# Mutating a minibinder against a Helicobacter tetratricopeptide repeat protein

The target, a Helicobacter tetratricopeptide repeat protein or one domain of it: MLVVLKKRVWQVVLLLAMALGVCYANSQAEEYYKMAKSYDENKDYSKALQYYQKAAEMGSANAYTDLGLMYAKGEGVAKDYSKALQYYQKAAEMGSADAYNKLGLMYDMGEGVEQDYS

The starting minibinder, 89 residues long: LEEELRRLMKKIKKLRKKMEKNPAFVEFFRQMRFPSDGALEKGLAAVAAAAGGSSSSLIAMARRYNSLGVRFVKLQILKEKLEKAREAQ

Computed backbone of the complex, before any changes:
Amino acid sequence: MLVVLKKRVWQVVLLLAMALGVCYANSQAEEYYKMAKSYDENKDYSKALQYYQKAAEMGSANAYTDLGLMYAKGEGVAKDYSKALQYYQKAAEMGSADAYNKLGLMYDMGEGVEQDYS
Amino acid sequence: LEEELRRLMKKIKKLRKKMEKNPAFVEFFRQMRFPSDGALEKGLAAVAAAAGGSSSSLIAMARRYNSLGVRFVKLQILKEKLEKAREAQ
């Protein structure tokens, strides 16, 4: 009885610790993303790129979308539609609606894609 | 799967060419070309503003274009995953 109850309590503690860890990581990703957006708005594209990358590594789908946009526009990096496509695909796999929308347009217009479905 | 992708792209291009003939969609495509947060919502609002009065059919066309594109991308990603799985065997 006591041993079984202790295992149940410990299982709940582990689940809560995992949930808290996920919550902390999401908060960190959002903070890095907001910092990146701020630098982007101030046209400091070097720092914007750094913080978008950090936010993306922390699980920000929006950061991957904005990285793709930077490569599509050539902001702080050389314009590269192929790299933009790769970043958008990652964001879409993470559930970004904006990334799906952009990818649809890129396939329709043939930007950065090798396949022609016309 | 390839045939469905080809069929979807045909529908997408046909709908886009029809939409390009109507100036109400100019700002919609501008918003979608370089998306930021909420680009679809901004584009739909632009269609409503440009159409005036009864804009519901034009908004439906824009939503359909977006929906077809999203479906295409999801199927394309699935195709790539299946090809990778086949190659891993």
């Amino acid at each position: 009885m006591l041993v079984v109850l202790k295992k149940r309590v410990w299982q709940v503690v582990l689940l809560l610790a995992m949930a808290l860890g996920v919550c902390y990581a999401n908060s960190q990703a959002e903070e890095y993303y907001k910092m990146a957006k701020s630098y982007d708005e101030n046209k400091d594209y070097s720092k914007a790129l750094q913080y978008y990358q950090k936010a993306a590594e922390m699980g920000s789908a929006n950061a991957y979308t904005d990285l793709g946009l930077m490569y599509a526009k050539g902001e702080g990096v050389a314009k590269d539609y192929s790299k933009a496509l790769q970043y958008y695909q990652k964001a879409a796999e993470m559930g970004s609606a904006d990334a799906y929308n952009k990818l649809g347009l890129m396939y329709d217009m043939g930007e950065g894609v090798e396949q022609d479905y016309s | 799967l390839e045939e469905e992708l080809r069929r979807l792209m045909k529908k997408i291009k046909k709908l886009r060419k029809k939409m390009e003939k109507n100036p109400a969609f100019v700002e919609f495509f501008r918003q979608m070309r370089f998306p930021s947060d909420g680009a679809l919502e901004k584009g739909l609002a632009a269609v409503a503003a440009a159409a005036g009065g009864s804009s519901s059919s034009l908004i439906a066309m824009a939503r359909r274009y977006n929906s077809l594109g999203v479906r295409f991308v999801k199927l394309q990603i699935l195709k790539e995953k299946l090809e990778k799985a086949r190659e891993a065997q």

The site is mostly helical and centres on target residues Asp98 to Met109, with Leu69, Lys73 and the loop residues Glu111 and Tyr117 also taking part. The binder meets it with helices 1, 2 and 4 and the loop after helix 2. All structures and binding effects here are computed, not measured.

Every mutation is in the binder, and each mutant is built on and compared with the running best, initially the starting design.

## Arg33→Phe

Arg33 in helix 2 forms a salt bridge with target Glu111, touches Leu105 and makes a backbone hydrogen bond to Lys102. Would phenylalanine here be worth keeping?

Result: No, predicted binding declines sharply. No reliable bound arrangement emerges, plausibly because an uncharged ring cannot replace the salt bridge.

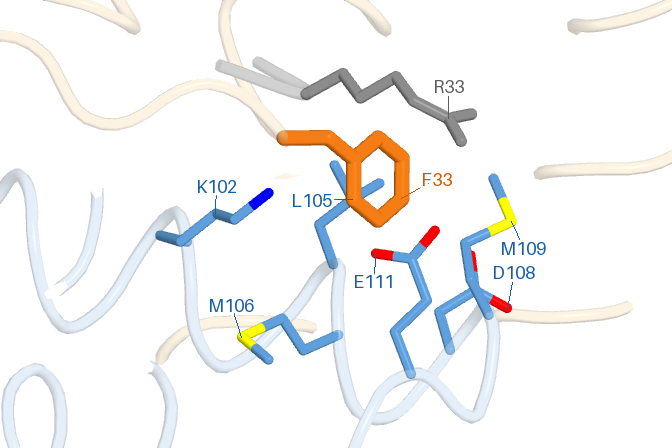
Arg33→Phe is overlaid on the earlier pose near target Lys102, Leu105 and Glu111, with the old side chain gray, the new one orange and target residues blue. The close-ups each come from a single predicted structure, whose polar contacts are dashed; the text goes by what most predictions agree on, which may be fewer bonds.

## Phe72→Leu

Phe72 in helix 4 rests against target Tyr107 and Tyr117. Which direction does predicted binding move with leucine?

Result: Steeply downward, and the binder's placement becomes uncertain. Leucine is hydrophobic but probably lacks the reach and flat face to engage both tyrosines.

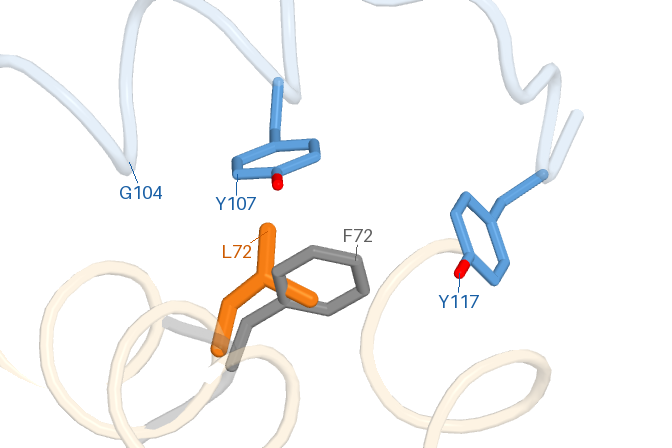
Phe72→Leu is overlaid on the earlier pose beside target Tyr107 and Tyr117.

## Lys13→Asn

Lys13 in helix 1 hydrogen-bonds to the backbone of target Asp108 and touches Ser118. Could asparagine give a tighter hold?

Result: No, the predicted hold is far looser, with no dependable docking. Asparagine may be too short to reach that backbone, and it removes positive charge near an acidic residue.

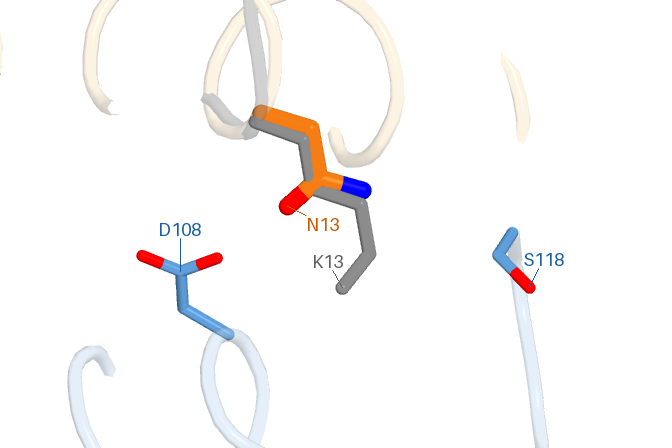
Lys13→Asn is overlaid on the earlier pose near target Asp108 and Ser118.

## Leu5→Glu + Arg16→Asn + Val73→Ile + Glu80→Val

In helix 1, Leu5 touches target Tyr117, while Arg16 pairs with target Asp108 and touches Met109. In helix 4, Val73 meets target Tyr100 and Leu103, and Glu80 grazes target Gln89 and Tyr107. Would dropping this mutant mean missing a better binder?

Result: No, drop it; predicted binding falls greatly, leaving no trustworthy pose. Losing a salt bridge and charging a hydrophobic contact could both hurt, but their effects cannot be separated.

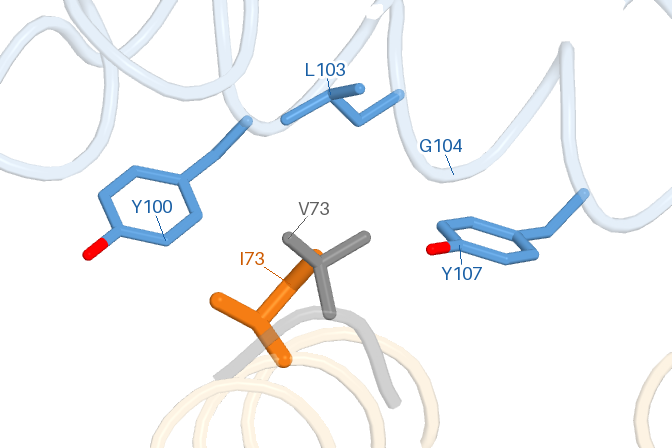
Val73→Ile is overlaid on the earlier pose among target Tyr100, Leu103 and Tyr107.

## Glu2→Asp + Phe34→Tyr + Asn66→Gln + Lys74→His

Glu2 in helix 1 brushes target Tyr117, and Phe34 in helix 2 lies against target Leu69 and Lys73. In helix 4, Asn66 grazes target Asn101 and Lys74 leans on target Tyr100. What is the call: keep, cut or indifferent?

Result: Cut; modelled binding is much worse and the pose is unclear. The mutations look fairly conservative, yet the set fails, with no single culprit identifiable.

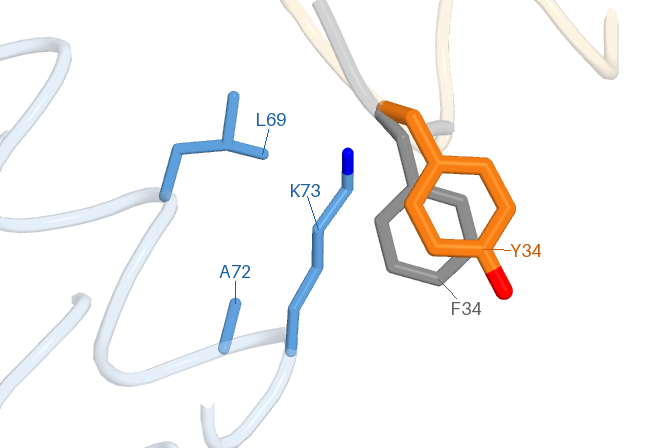
Phe34→Tyr is overlaid on the earlier pose beside target Leu69 and Lys73.

## Pro35→Met

Pro35, in the loop after helix 2, sits against target Lys102. Is methionine bad news for binding?

Result: No, good news: predicted binding rises, and this becomes the running best. Met35 and binder Met32 gain backbone hydrogen bonds to target Lys102. Binder Asp37 gains one to target Asp98, and binder Ser36 bonds to target Lys37. Release from proline's rigid ring probably matters more than the methionine side chain.

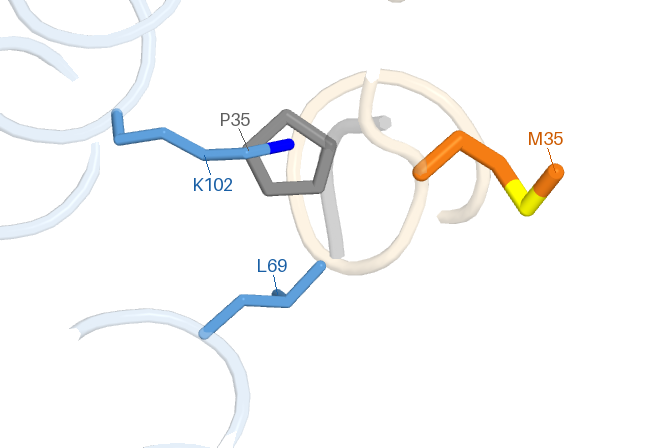
Pro35→Met is shown with target Leu69 and Lys102.

## Met9→Arg

Met9 in helix 1 nestles against target Tyr107, Asp108 and Tyr117. Would arginine be worth adopting?

Result: No, computed binding declines. Arg9 only skims target Tyr107 and Glu114, and binder Glu2, Leu5 and Lys13 lose contacts, despite gains on helix 4. A charged group seems ill suited to this aromatic patch.

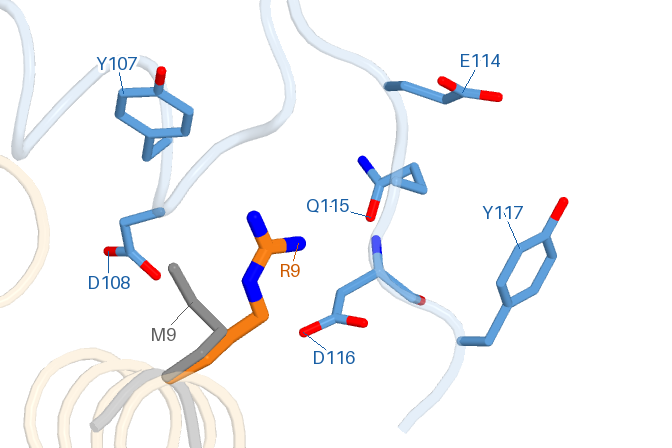
Met9→Arg is shown with target Tyr107, Asp108, Glu114 and Tyr117.

## Met32→Val + Tyr65→Met + Lys74→Leu + Glu80→Thr

Met32 in helix 2 contacts target Asn101, Lys102 and Leu105. In helix 4, Tyr65 touches target Leu105 and hydrogen-bonds to Asp108, Lys74 meets target Tyr100, and Glu80 brushes target Gln89 and Tyr107. Which way does predicted binding move?

Result: Far downward, with no convincing placement. Losing the tyrosine hydroxyl is one possible cause, though this mutant does not isolate it.

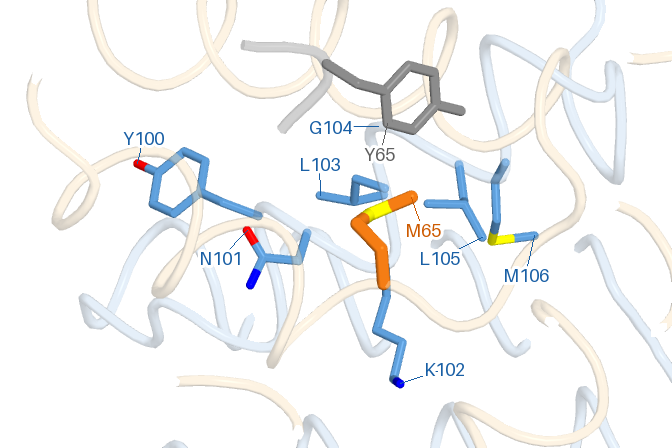
Tyr65→Met is overlaid on the earlier pose near target Asn101, Gly104 and Leu105.

## Leu5→Arg + Phe29→His + Phe34→Asn + Ala39→Phe

Leu5 in helix 1 touches target Tyr117. In helix 2, Phe29 grazes target Leu105 and Phe34 meets target Lys73. Ala39 in helix 3 makes a backbone hydrogen bond to target Asp98. Could these mutations tighten the hold?

Result: No, a much looser hold is predicted, and the docking is unreliable. Lost hydrophobic contact or crowding near target Asp98 might be responsible.

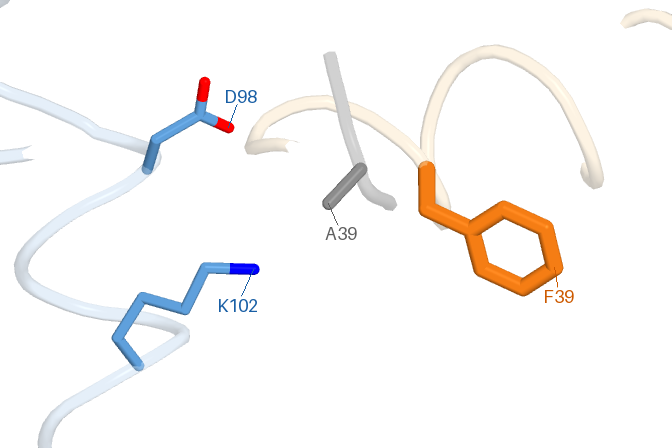
Ala39→Phe is overlaid on the earlier pose beside target Asp98 and Lys102.

## Lys79→Asn

Lys79 in helix 4 hydrogen-bonds to target Gln115. Would skipping the asparagine mutant mean missing a better binder?

Result: No, it is predicted to bind about the same, so Lys79 stays. Both this position and binder Glu2 lose their bonds to target Gln115, suggesting that those bonds contribute little.

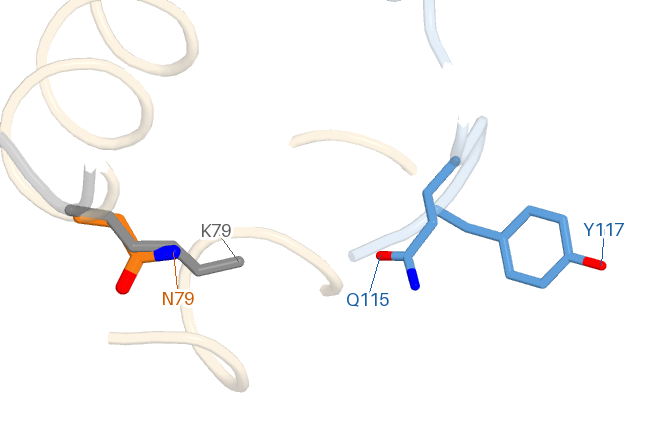
Lys79→Asn is shown with target Gln115 and Tyr117.

## Gly69→Ile

Binder Gly69 in helix 4 scarcely reaches target Gly104. What is the call on isoleucine: keep, cut or indifferent?

Result: Keep; predicted binding improves, giving a new running best. Ile69 fits against target Asn101 and Gly104, although binder Tyr65 loses its packing against target Asp108. Isoleucine likely fills the gap between two glycines and may also steady the helix.

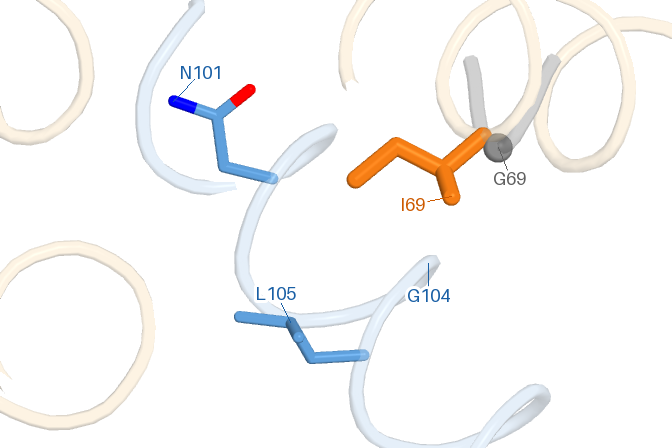
Gly69→Ile is shown with target Asn101, Gly104 and Leu105.

## Met61→Gln

Met61 in helix 4 has no consistent contact with the target. Is glutamine bad news for binding?

Result: No, the prediction is neutral, and Met61 stays. Gln61 makes no lasting contact either, which probably explains the indifference.

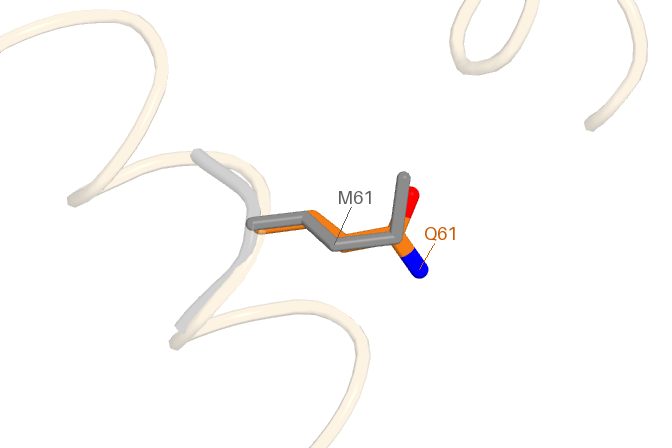
Met61→Gln is shown with no target residue near enough to draw.

## Met9→Leu + Met35→Gly + Ser36→Lys + Ala48→Glu

Met9 in helix 1 touches target Tyr107, Asp108 and Tyr117. In the loop, Met35 makes a backbone bond to target Lys102, and Ser36 hydrogen-bonds to target Lys37 and Asp66. Ala48 in helix 3 has no regular partner. Would this set be worth keeping?

Result: Yes, modelled binding improves, and all four mutations enter the running best. Lys36 forms a salt bridge with target Asp40 and lies along Asp66 and Leu69. Gly35 keeps the backbone bond, and Leu9 keeps both tyrosine contacts. Binder Asp37 also escapes a close like-charge encounter with target Asp98. Better charge pairing is a plausible reason, but no mutation can be credited alone.

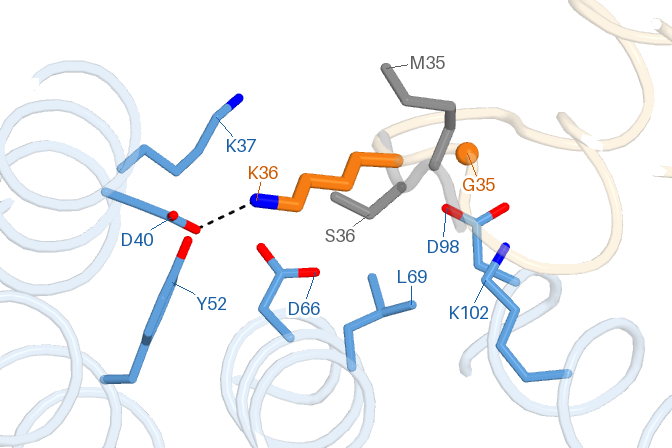
Ser36→Lys + Met35→Gly are shown with target Lys37, Asp40, Asp66, Leu69 and Lys102.

## Ile69→Phe

Binder Ile69 in helix 4 rests on target Asn101 and Gly104. Which direction does predicted binding move with phenylalanine?

Result: Downward. The ring adds contact with target Leu105, and helix 1 gains contacts, but binder Met32, Arg33 and Phe34 each lose some packing. The rigid bulk may nudge helix 2 out of place.

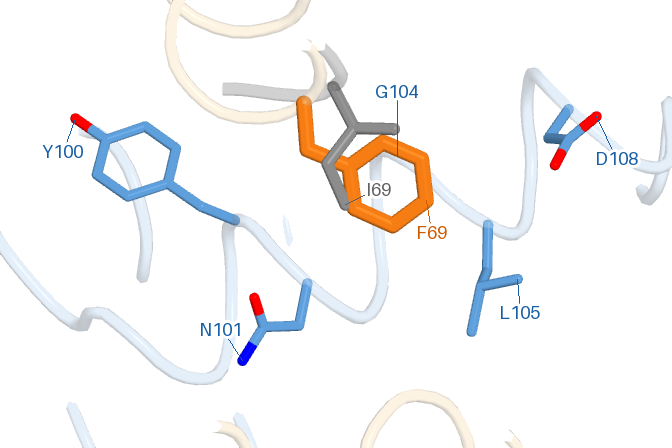
Ile69→Phe is shown with target Asn101, Gly104 and Leu105.

## Met32→Ile

Met32 in helix 2 touches target Asn101 and Leu105 and makes a backbone bond to Lys102. Could isoleucine give a tighter hold?

Result: No, the predicted hold stays similar, and Met32 remains. Ile32 preserves those contacts despite some reshuffling elsewhere, so either hydrophobic side chain appears adequate.

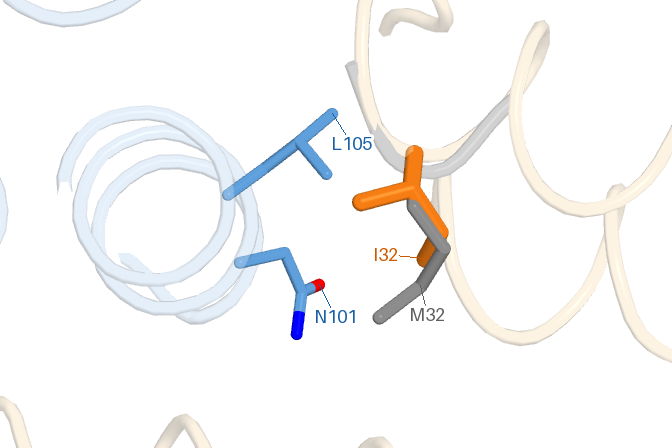
Met32→Ile is shown with target Asn101 and Leu105.

## Ile69→Met

Binder Ile69 still sits against target Asn101 and Gly104. Would passing over methionine mean missing a better binder?

Result: No, computed binding is about the same, so Ile69 stays. Met69 trades target Asn101 for Leu105, while binder Met32 and Tyr65 lose touch with that leucine. Its flexible chain may be easier to accommodate than a ring.

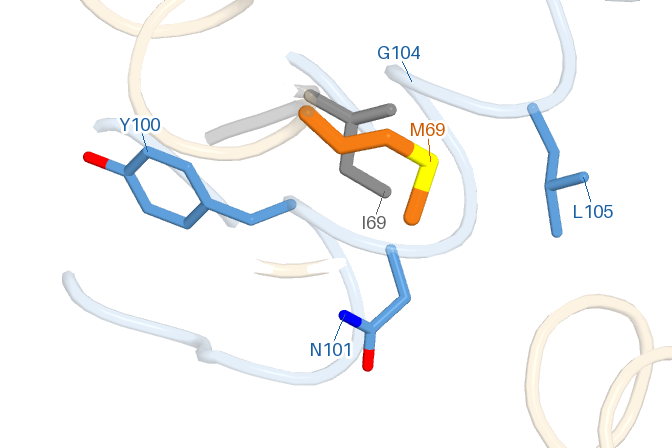
Ile69→Met is shown with target Asn101, Gly104 and Leu105.

## Gln31→Tyr

Gln31 in helix 2 makes a backbone hydrogen bond to target Lys102. What is the call on tyrosine: keep, cut or indifferent?

Result: Indifferent; predicted binding is flat, and Gln31 stays. Tyr31 only brushes target Lys102, whose other backbone bonds may make this one dispensable.

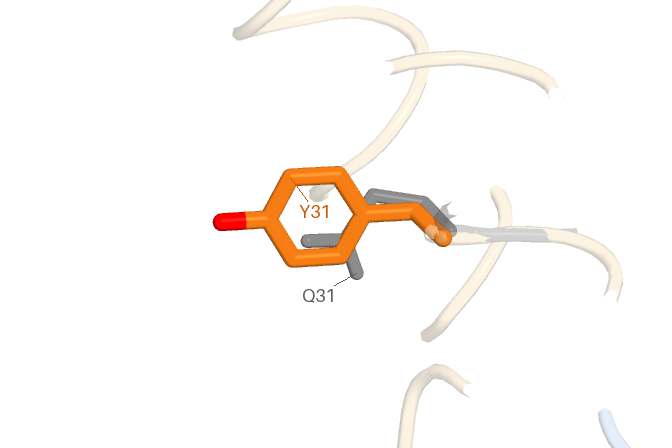
Gln31→Tyr is shown with no target residue close enough to draw.

## The overall best

The best design carries Met9→Leu + Pro35→Gly + Ser36→Lys + Ala48→Glu + Gly69→Ile. It is predicted to bind far better than the start, with a confidently modelled interface.

Its sequence: LEEELRRLLKKIKKLRKKMEKNPAFVEFFRQMRFGKDGALEKGLAAVEAAAGGSSSSLIAMARRYNSLIVRFVKLQILKEKLEKAREAQ

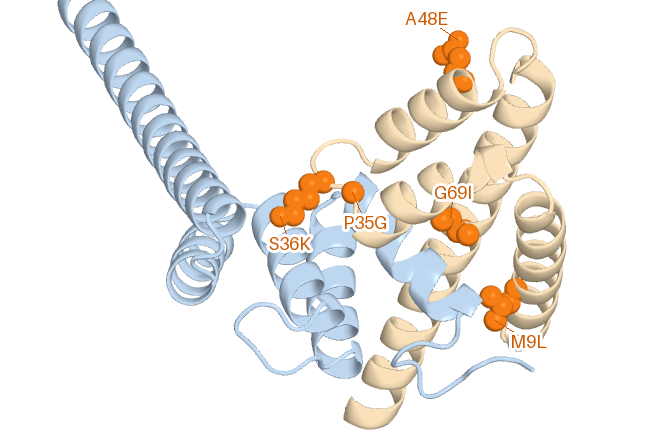
The whole final complex shows the target in pale blue, the binder in pale orange and side chains that differ from the start as orange spheres.

## What does this target want from a binder?

The predictions favor hydrophobic cover for target Tyr107 and Tyr117, from an aromatic ring at binder position 72 and methionine or leucine at 9. Opposite target Gly104, they favor a medium-sized hydrophobic side chain, isoleucine or methionine, at binder position 69. Either also serves at 32.

They favor long, positive side chains too: binder Arg33 by target Glu111, and binder Lys13 by target Asp108. A proline-free binder position 35 appears to help the loop make backbone bonds to target Lys102 and Asp98. Binder Leu5, Arg16, Phe34, Lys36, Tyr65, Val73 and Lys74 also line the interface, but are varied only in groups, so their individual worth is uncertain.

The predictions argue against phenylalanine at binder positions 33 or 69, leucine at 72, asparagine at 13 and arginine at 9. The substitutions tried at 31, 61 and 79 make little predicted difference.